Researcher: An aspartate on a helix, flanked by hydrophobic side chains, marks this site on the HIT domain-containing protein from Cohaesibacter. The binder is a nanobody, numbered sequentially along its chain.

The target is: MSQFTLDPQLGADSLPLLELDLCTLRVMNDATYPWILMVPKQAGLAELIDLSIEDQHRLTDEIRAVSTALQAVTKCDKLNVAALGNMVRQLHIHVIARFEGDAAWPGPVWGKVPAVAYDEMDGNALIADMKRAIMAEL

The starting nanobody is: QVQLVESGGGLVQPGGSLRLSCAASRSITSNMTVGWYRQAPGKERESVASHMAYGFTVYADSVKGRFTISRDNAKNTVYLQMNSLKPEDTAVYYCTTSNLKDGEKSWGQGTQVTVSS

Backbone model:
């Protein structure tokens, strides 16, 4: 089976956003930080280096588009881009808008505060704006 | 615990404008979501406008283009500018803030807005 399947934990923790050529994009369901999850749609990936060199470059291009869009939508002070695979083995990339004074500043977002689910109106609006902004960067 | 006090409500004719203010007893930081809800007689409370921590604003469809939420963190104040008011906007308006630690909302006591000929 060469079929890609999103890790159940990543699916449970996030909301659908957009499908790109390489990655499926999701919004982490934590209203504390504007936070995009990028998952390359290839079976069996655990590490960035499991991608072909060509697809590593393609991943970088998609990270640029998502990062540029996230900055434009949120006007964040900083972006954090990370891949952490100890808890969830499937390769996934975090792109997080950070603000001075946010709940975790100046540290990373993990382990600081419990996730706060988006209200439906708020989550839908963020998704709509992010779709528009990402499409403009493609 | 944040205490919220709304003001600026009143009686206004259709097509008129009002500006609601919400004073907070403690700092409203840039990493809080603030919002306005309303409750008309005999109806459930509904979300009207939300100003998310990162500056993104959201409005109910019924008020888009007529209402504007804003905040002044230096004054610990949230505003709702209401233009082109209609009788269906008649309600008690509540200011809210969300605590980032656990998503717990604080609510004000409300201010009455009545739109009537």
């Amino acid at each position: 089976m060469s079929q890609f399947t999103l890790d159940p934990q990543l699916g449970a923790d996030s909301l659908p956003l957009l499908e790109l050529d390489l990655c499926t994009l999701r919004v982490m369901n934590d209203a504390t930080y504007p936070w995009i999850l990028m998952v390359p749609k290839q079976a069996g990936l655990a590490e960035l280096i499991d991608l072909s060199i060509e697809d590593q470059h393609r991943l970088t291009d998609e990270i640029r588009a998502v990062s540029t869009a996230l900055q434009a939508v949120t006007k964040c002070d900083k972006l954090n881009v990370a891949a952490l695979g100890n808890m969830v083995r499937q390769l996934h990339i975090h792109v997080i808008a950070r603000f001075e004074g946010d709940a975790a500043w100046p540290g990373p977002v993990w382990g600081k505060v419990p996730a706060v689910a988006y209200d439906e109106m708020d989550g839908n609006a963020l998704i709509a704006d992010m779709k528009r902004a990402i499409m403009a960067e493609l | 615990q944040v205490q919220l006090v709304e003001s600026g409500g009143g009686l206004v004719q259709p097509g008129g404008s009002l500006r609601l203010s919400c004073a907070a007893s403690r700092s409203i930081t840039s990493n809080m979501t603030v919002g306005w809800y309303r409750q008309a007689p005999g109806k459930e409370r509904e979300s009207v406008a939300s100003h998310m921590a990162y500056g993104f604003t959201v409005y109910a469809d019924s008020v888009k283009g007529r209402f504007t939420i804003s905040r002044d963190n230096a004054k610990n104040t949230v505003y709702l500018q209401m233009n082109s008011l209609k009788p269906e906007d008649t309600a008690v308006y509540y200011c809210t803030t969300s605590n980032l630690k656990d998503g717990e909302k604080s609510w004000g006591q409300g201010t009455q807005v009545t739109v009537s000929s």

Modeller: That aspartate is the target's D122. Every structure and binding outcome here is computed, not measured.

Researcher: Does the first step, M52H in CDR2, leave less affinity than the starting design has?

Modeller: Yes, it is predicted to retain less. M52 rests against target Y118 and D122, whereas the histidine variant cannot be placed reliably. A rigid, polar ring may fit less well than flexible methionine, and M52 stays.

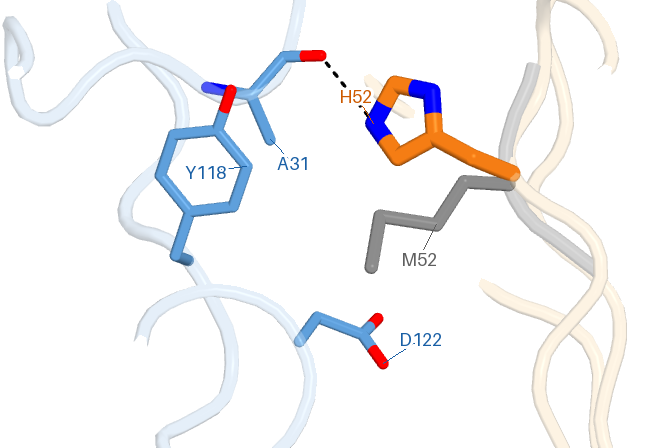
M52H near target Y118 and D122, with the old side chain gray, the new orange and target residues blue. Each close-up shows one of several predicted models, with close polar atoms joined by dashes; the discussion ignores those that don't recur across predictions.

Researcher: How does N31S in CDR1 look for binding?

Modeller: Unremarkable, with predicted binding about unchanged. N31 lies against target D102. The smaller serine's placement is uncertain, so contacts don't explain the tolerance. N31 is kept.

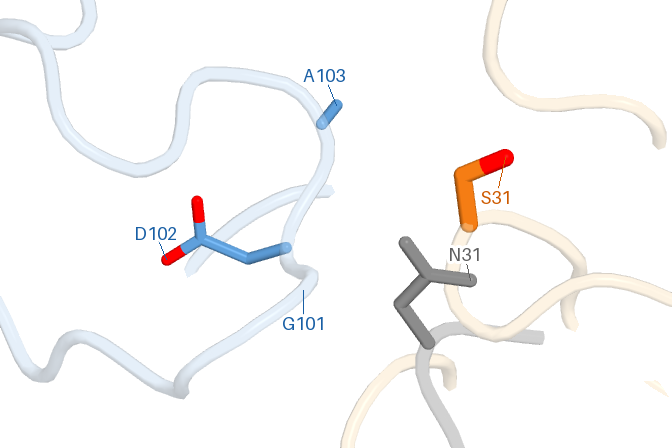
N31S near target G101, D102 and A103.

Researcher: Does Y54S in CDR2 raise, lower or preserve binding?

Modeller: It lowers predicted binding and is dropped. Y54 meets target F99, and the variant has no dependable pose. Serine probably cannot replace the ring's broad surface.

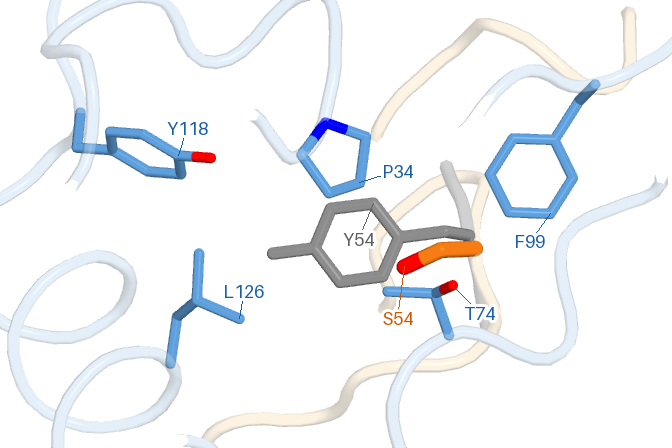
Y54S laid onto the earlier pose, near target P34 and F99.

Researcher: Do Y54R and Y59F, both in CDR2, give better affinity than the running best?

Modeller: No, poorer predicted affinity, so neither is kept. Y54 contacts target F99, while Y59 only grazes target M121. The new geometry is unclear. Charge may be unwelcome beside F99, but the two effects aren't separated.

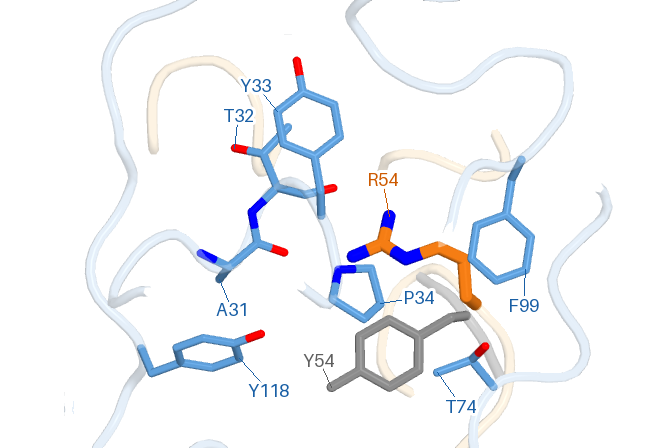
Y54R laid onto the earlier pose, near target P34, F99 and Y118.

Researcher: True or false: with F56M and V58G in CDR2, the nanobody binds less well than the running best.

Modeller: False; it is predicted to bind better and becomes the running best. M56 keeps phenylalanine's contact with target L126 and adds target V73. G58 only brushes target M121 and A125, where valine packed. Methionine's flexibility may outweigh that loss, though neither mutation can be credited alone.

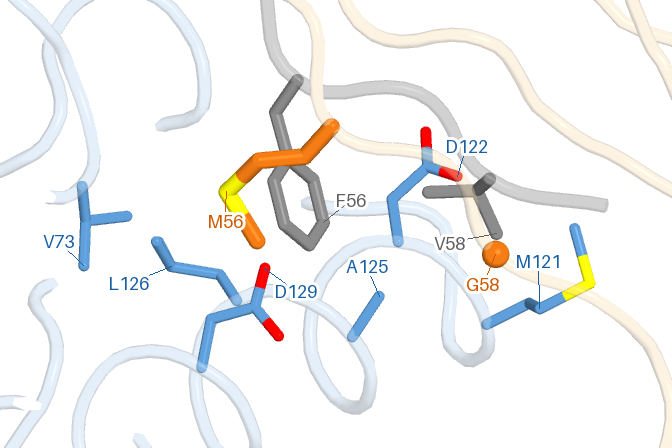
F56M and V58G near target V73, M121, A125 and L126.

Researcher: If the binder carried S50R in CDR2, would binding get stronger?

Modeller: No, it is predicted to weaken greatly. S50 hydrogen-bonds to target D122, and with arginine no reliable pose emerges. Although arginine can pair with aspartate, it is probably too long here. S50 stays.

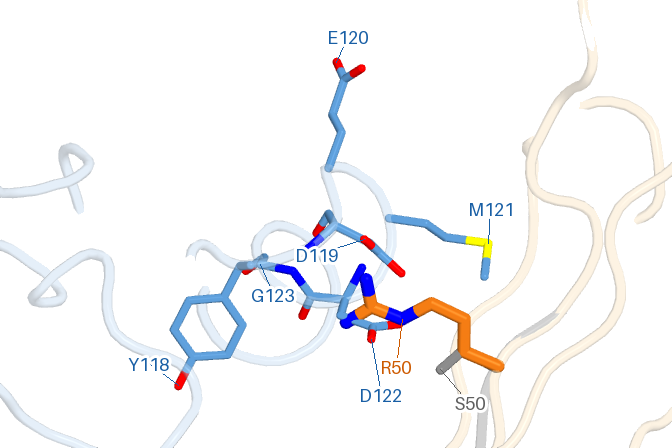
S50R laid onto the earlier pose, near target D119 and D122.

Researcher: Does the variant with T57I in CDR2 and G103S in CDR3 retain less affinity?

Modeller: Yes, far less in the prediction, and both are dropped. T57 hardly reaches target A125, G103 hardly reaches target V116, and the variant's pose is uncertain. Such light contacts don't explain the loss.

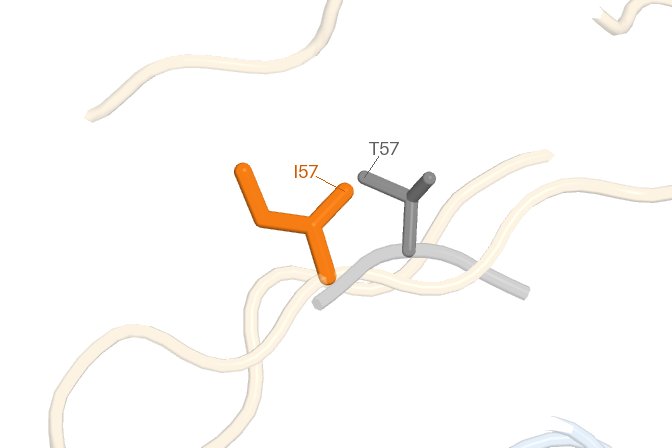
T57I, with no target residue close enough to draw.

Researcher: How does Y54F look?

Modeller: Promising: predicted binding improves, and F54 joins the running best. The ring keeps tyrosine's contacts with target P34 and F99 and adds target Y118. Shedding the hydroxyl plausibly suits this largely nonpolar patch.

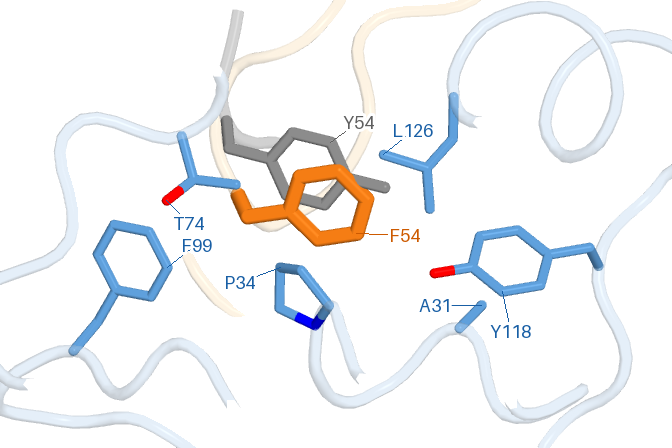
Y54F near target P34, F99 and Y118.

Researcher: Does F54Y, with L100I in CDR3, raise, lower or preserve binding?

Modeller: It lowers modelled binding. Y54 gains a hydrogen bond to the target's T32 backbone but loses target Y118, and binder M56 loses target D129. I100 sits against target A31 and T32, whereas leucine skimmed T32 and V116. The added contacts apparently don't compensate, which fits the previous step. Neither mutation is kept.

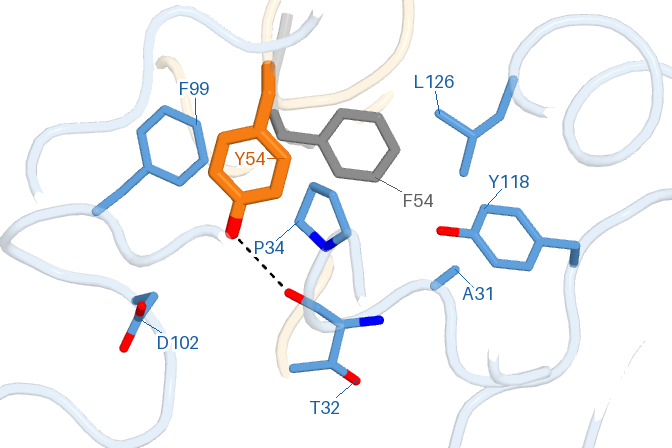
F54Y near target T32, P34, F99 and Y118.

Researcher: Do S50R and M56R together give better affinity?

Modeller: No, far poorer predicted affinity, with no trustworthy pose. The pair replaces the serine bonded to target D122 and the methionine lying against target V73, L126 and D129. S50R already does badly alone, so M56R's share is unknown. Both are discarded.

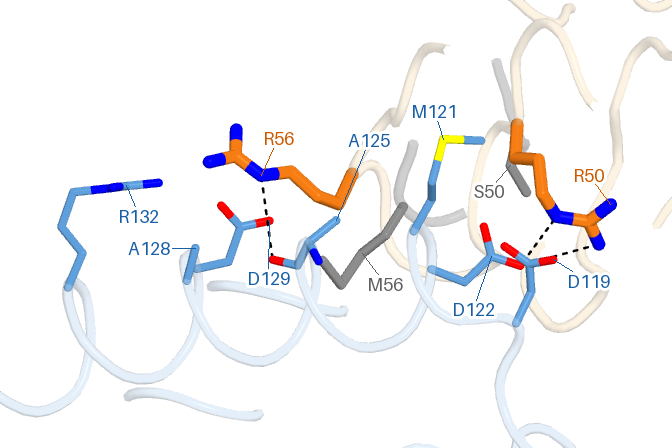
M56R and S50R near target D122, A125 and D129.

Researcher: True or false: with S50N and G58L, binding falls short of the running best.

Modeller: True, it is expected to bind far less well, so neither stays. The variant can't be positioned with confidence. Asparagine may not reproduce serine's bond to target D122, or leucine may fit badly by target M121 and A125, which glycine only grazes.

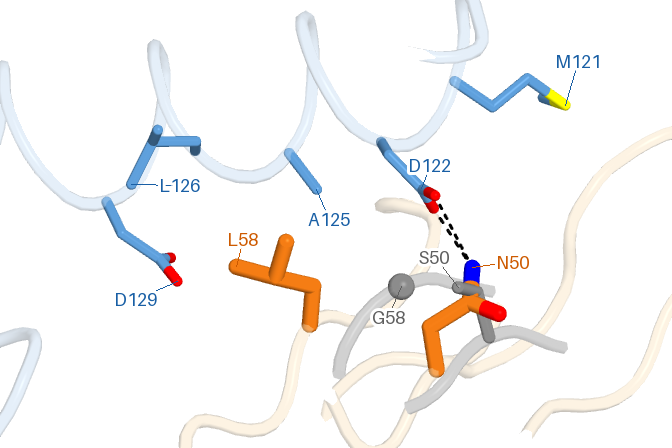
G58L and S50N near target M121, D122 and A125.

Researcher: If the binder carried G58F and G103P, would binding strengthen?

Modeller: No, predicted binding weakens sharply, and both are dropped. G58 lightly touches target M121 and A125, as G103 does target V116; the new contacts are unresolved. The ring might crowd the helix, or proline might distort CDR3.

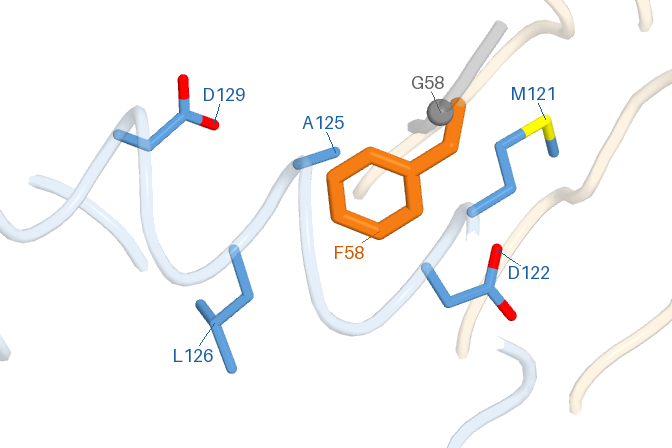
G58F near target M121, D122 and A125.

Researcher: Does the variant with S50G and L100E retain less affinity?

Modeller: Yes, much less is predicted, and its pose is unsettled. Glycine removes the hydroxyl that bonds to target D122, while glutamate puts charge where leucine skims target T32 and V116. Either could be responsible, and neither is carried forward.

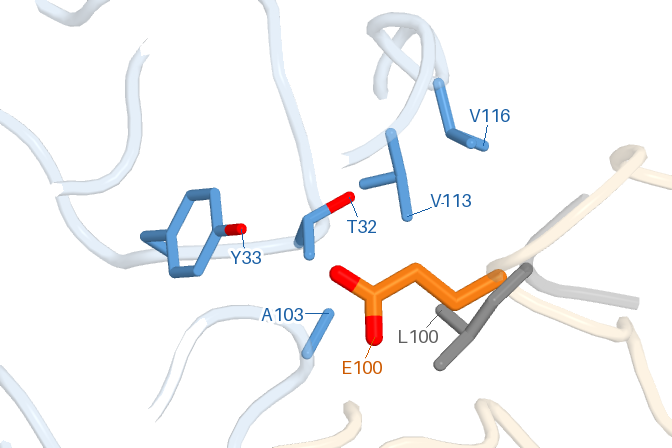
L100E laid onto the earlier pose, near target T32 and V116.

Researcher: How does M52L look?

Modeller: Poor; computed binding deteriorates greatly. M52 lies against target D122, and leucine yields no dependable placement. Since histidine also loses, methionine's slender, unbranched shape seems to matter beyond hydrophobicity. M52 stays.

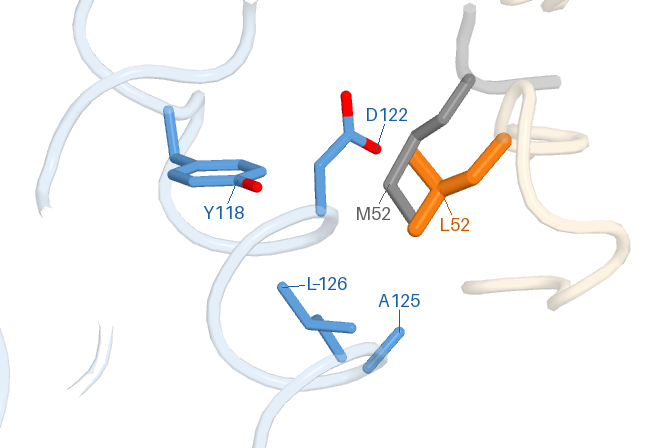
M52L near target Y118 and D122.

Researcher: Does G58V, with K101E in CDR3, raise, lower or preserve binding?

Modeller: It raises predicted binding greatly, and both enter the running best. V58 restores the packing against target M121 and A125 that glycine mostly lacked, although binder M56 loses target L126 and D129. Binder position 101 only brushes target P114, before and after. Refilling the hydrophobic contact is a plausible reason, but the charge reversal may also contribute.

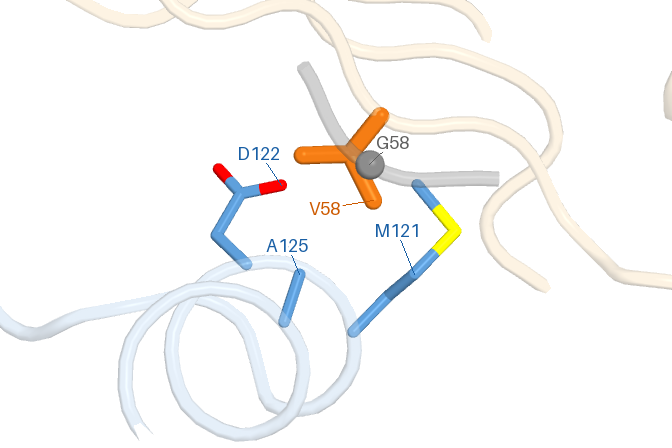
G58V near target M121, D122 and A125.

Researcher: Does D102I in the binder's CDR3 give better affinity?

Modeller: No, poorer predicted affinity, so aspartate stays. Both side chains make only glancing contact with target P114, which leaves the loss unexplained.

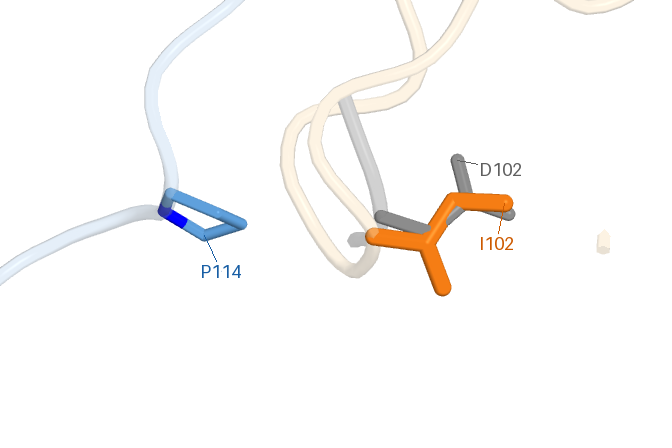
D102I near target P114.

Researcher: True or false: with S50V and D102S, the binder no longer matches the running best.

Modeller: True, it is modelled to bind far less well, and both are dropped. V50 loses serine's hydrogen bond and only grazes target D122 and A125. S102 gives up the faint touch on target P114.

The pose also shifts. Binder N31 loses its bond to the target's G101 backbone and its contact with target D102. The binder's framework Y37 switches its hydrogen bond from target D119 to D122 and meets M121, while binder M56 regains target L126. Losing the serine may drive this rearrangement, though the step doesn't isolate it.

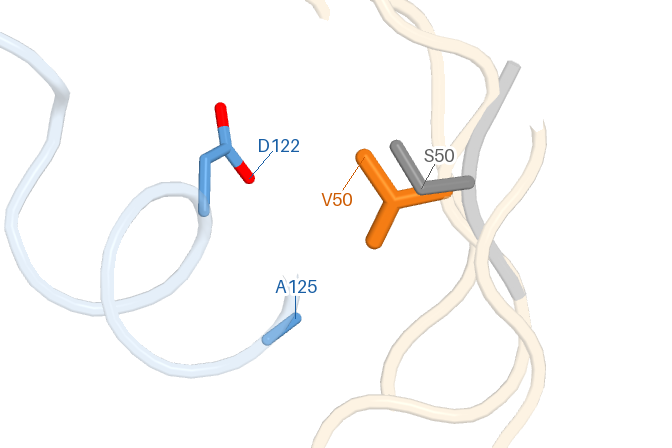
S50V near target D122 and A125, with the old binder laid onto the new pose.

Researcher: Which design is best overall?

Modeller: The one carrying Y54F, F56M and K101E, with the original V58 restored. It is predicted to bind far better than the start, and its modelled interface is confident.

Its sequence is: QVQLVESGGGLVQPGGSLRLSCAASRSITSNMTVGWYRQAPGKERESVASHMAFGMTVYADSVKGRFTISRDNAKNTVYLQMNSLKPEDTAVYYCTTSNLEDGEKSWGQGTQVTVSS

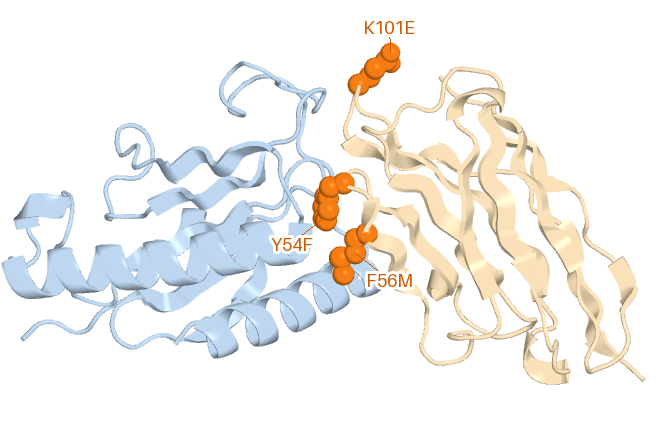
The final complex, target pale blue and binder pale orange, with side chains that differ from the start as orange spheres.

Researcher: What does this target want from a binder?

Modeller: The predictions favor a closely fitted CDR2: a small hydrogen-bonding serine at 50 for target D122, flexible methionine at 52 against target Y118 and D122, and a nonpolar aromatic ring at 54 against target P34 and F99. Methionine at 56 meets target A125, and compact valine at 58 covers target M121 and A125, though support for these two comes only from paired mutations.

Around that core, binder Y37 hydrogen-bonds to target D119, and binder K105 forms a salt bridge with it. Binder N31 holds target G101 and D102, while binder S47 and S98 rest on target M121 and V116, respectively.

The predictions disfavor arginine at binder position 50, histidine or leucine at 52, serine at 54 and isoleucine at 102. Paired mutations also caution against other replacements of S50, arginine at 54 or 56, bulky side chains at 58, and replacing the binder's G103.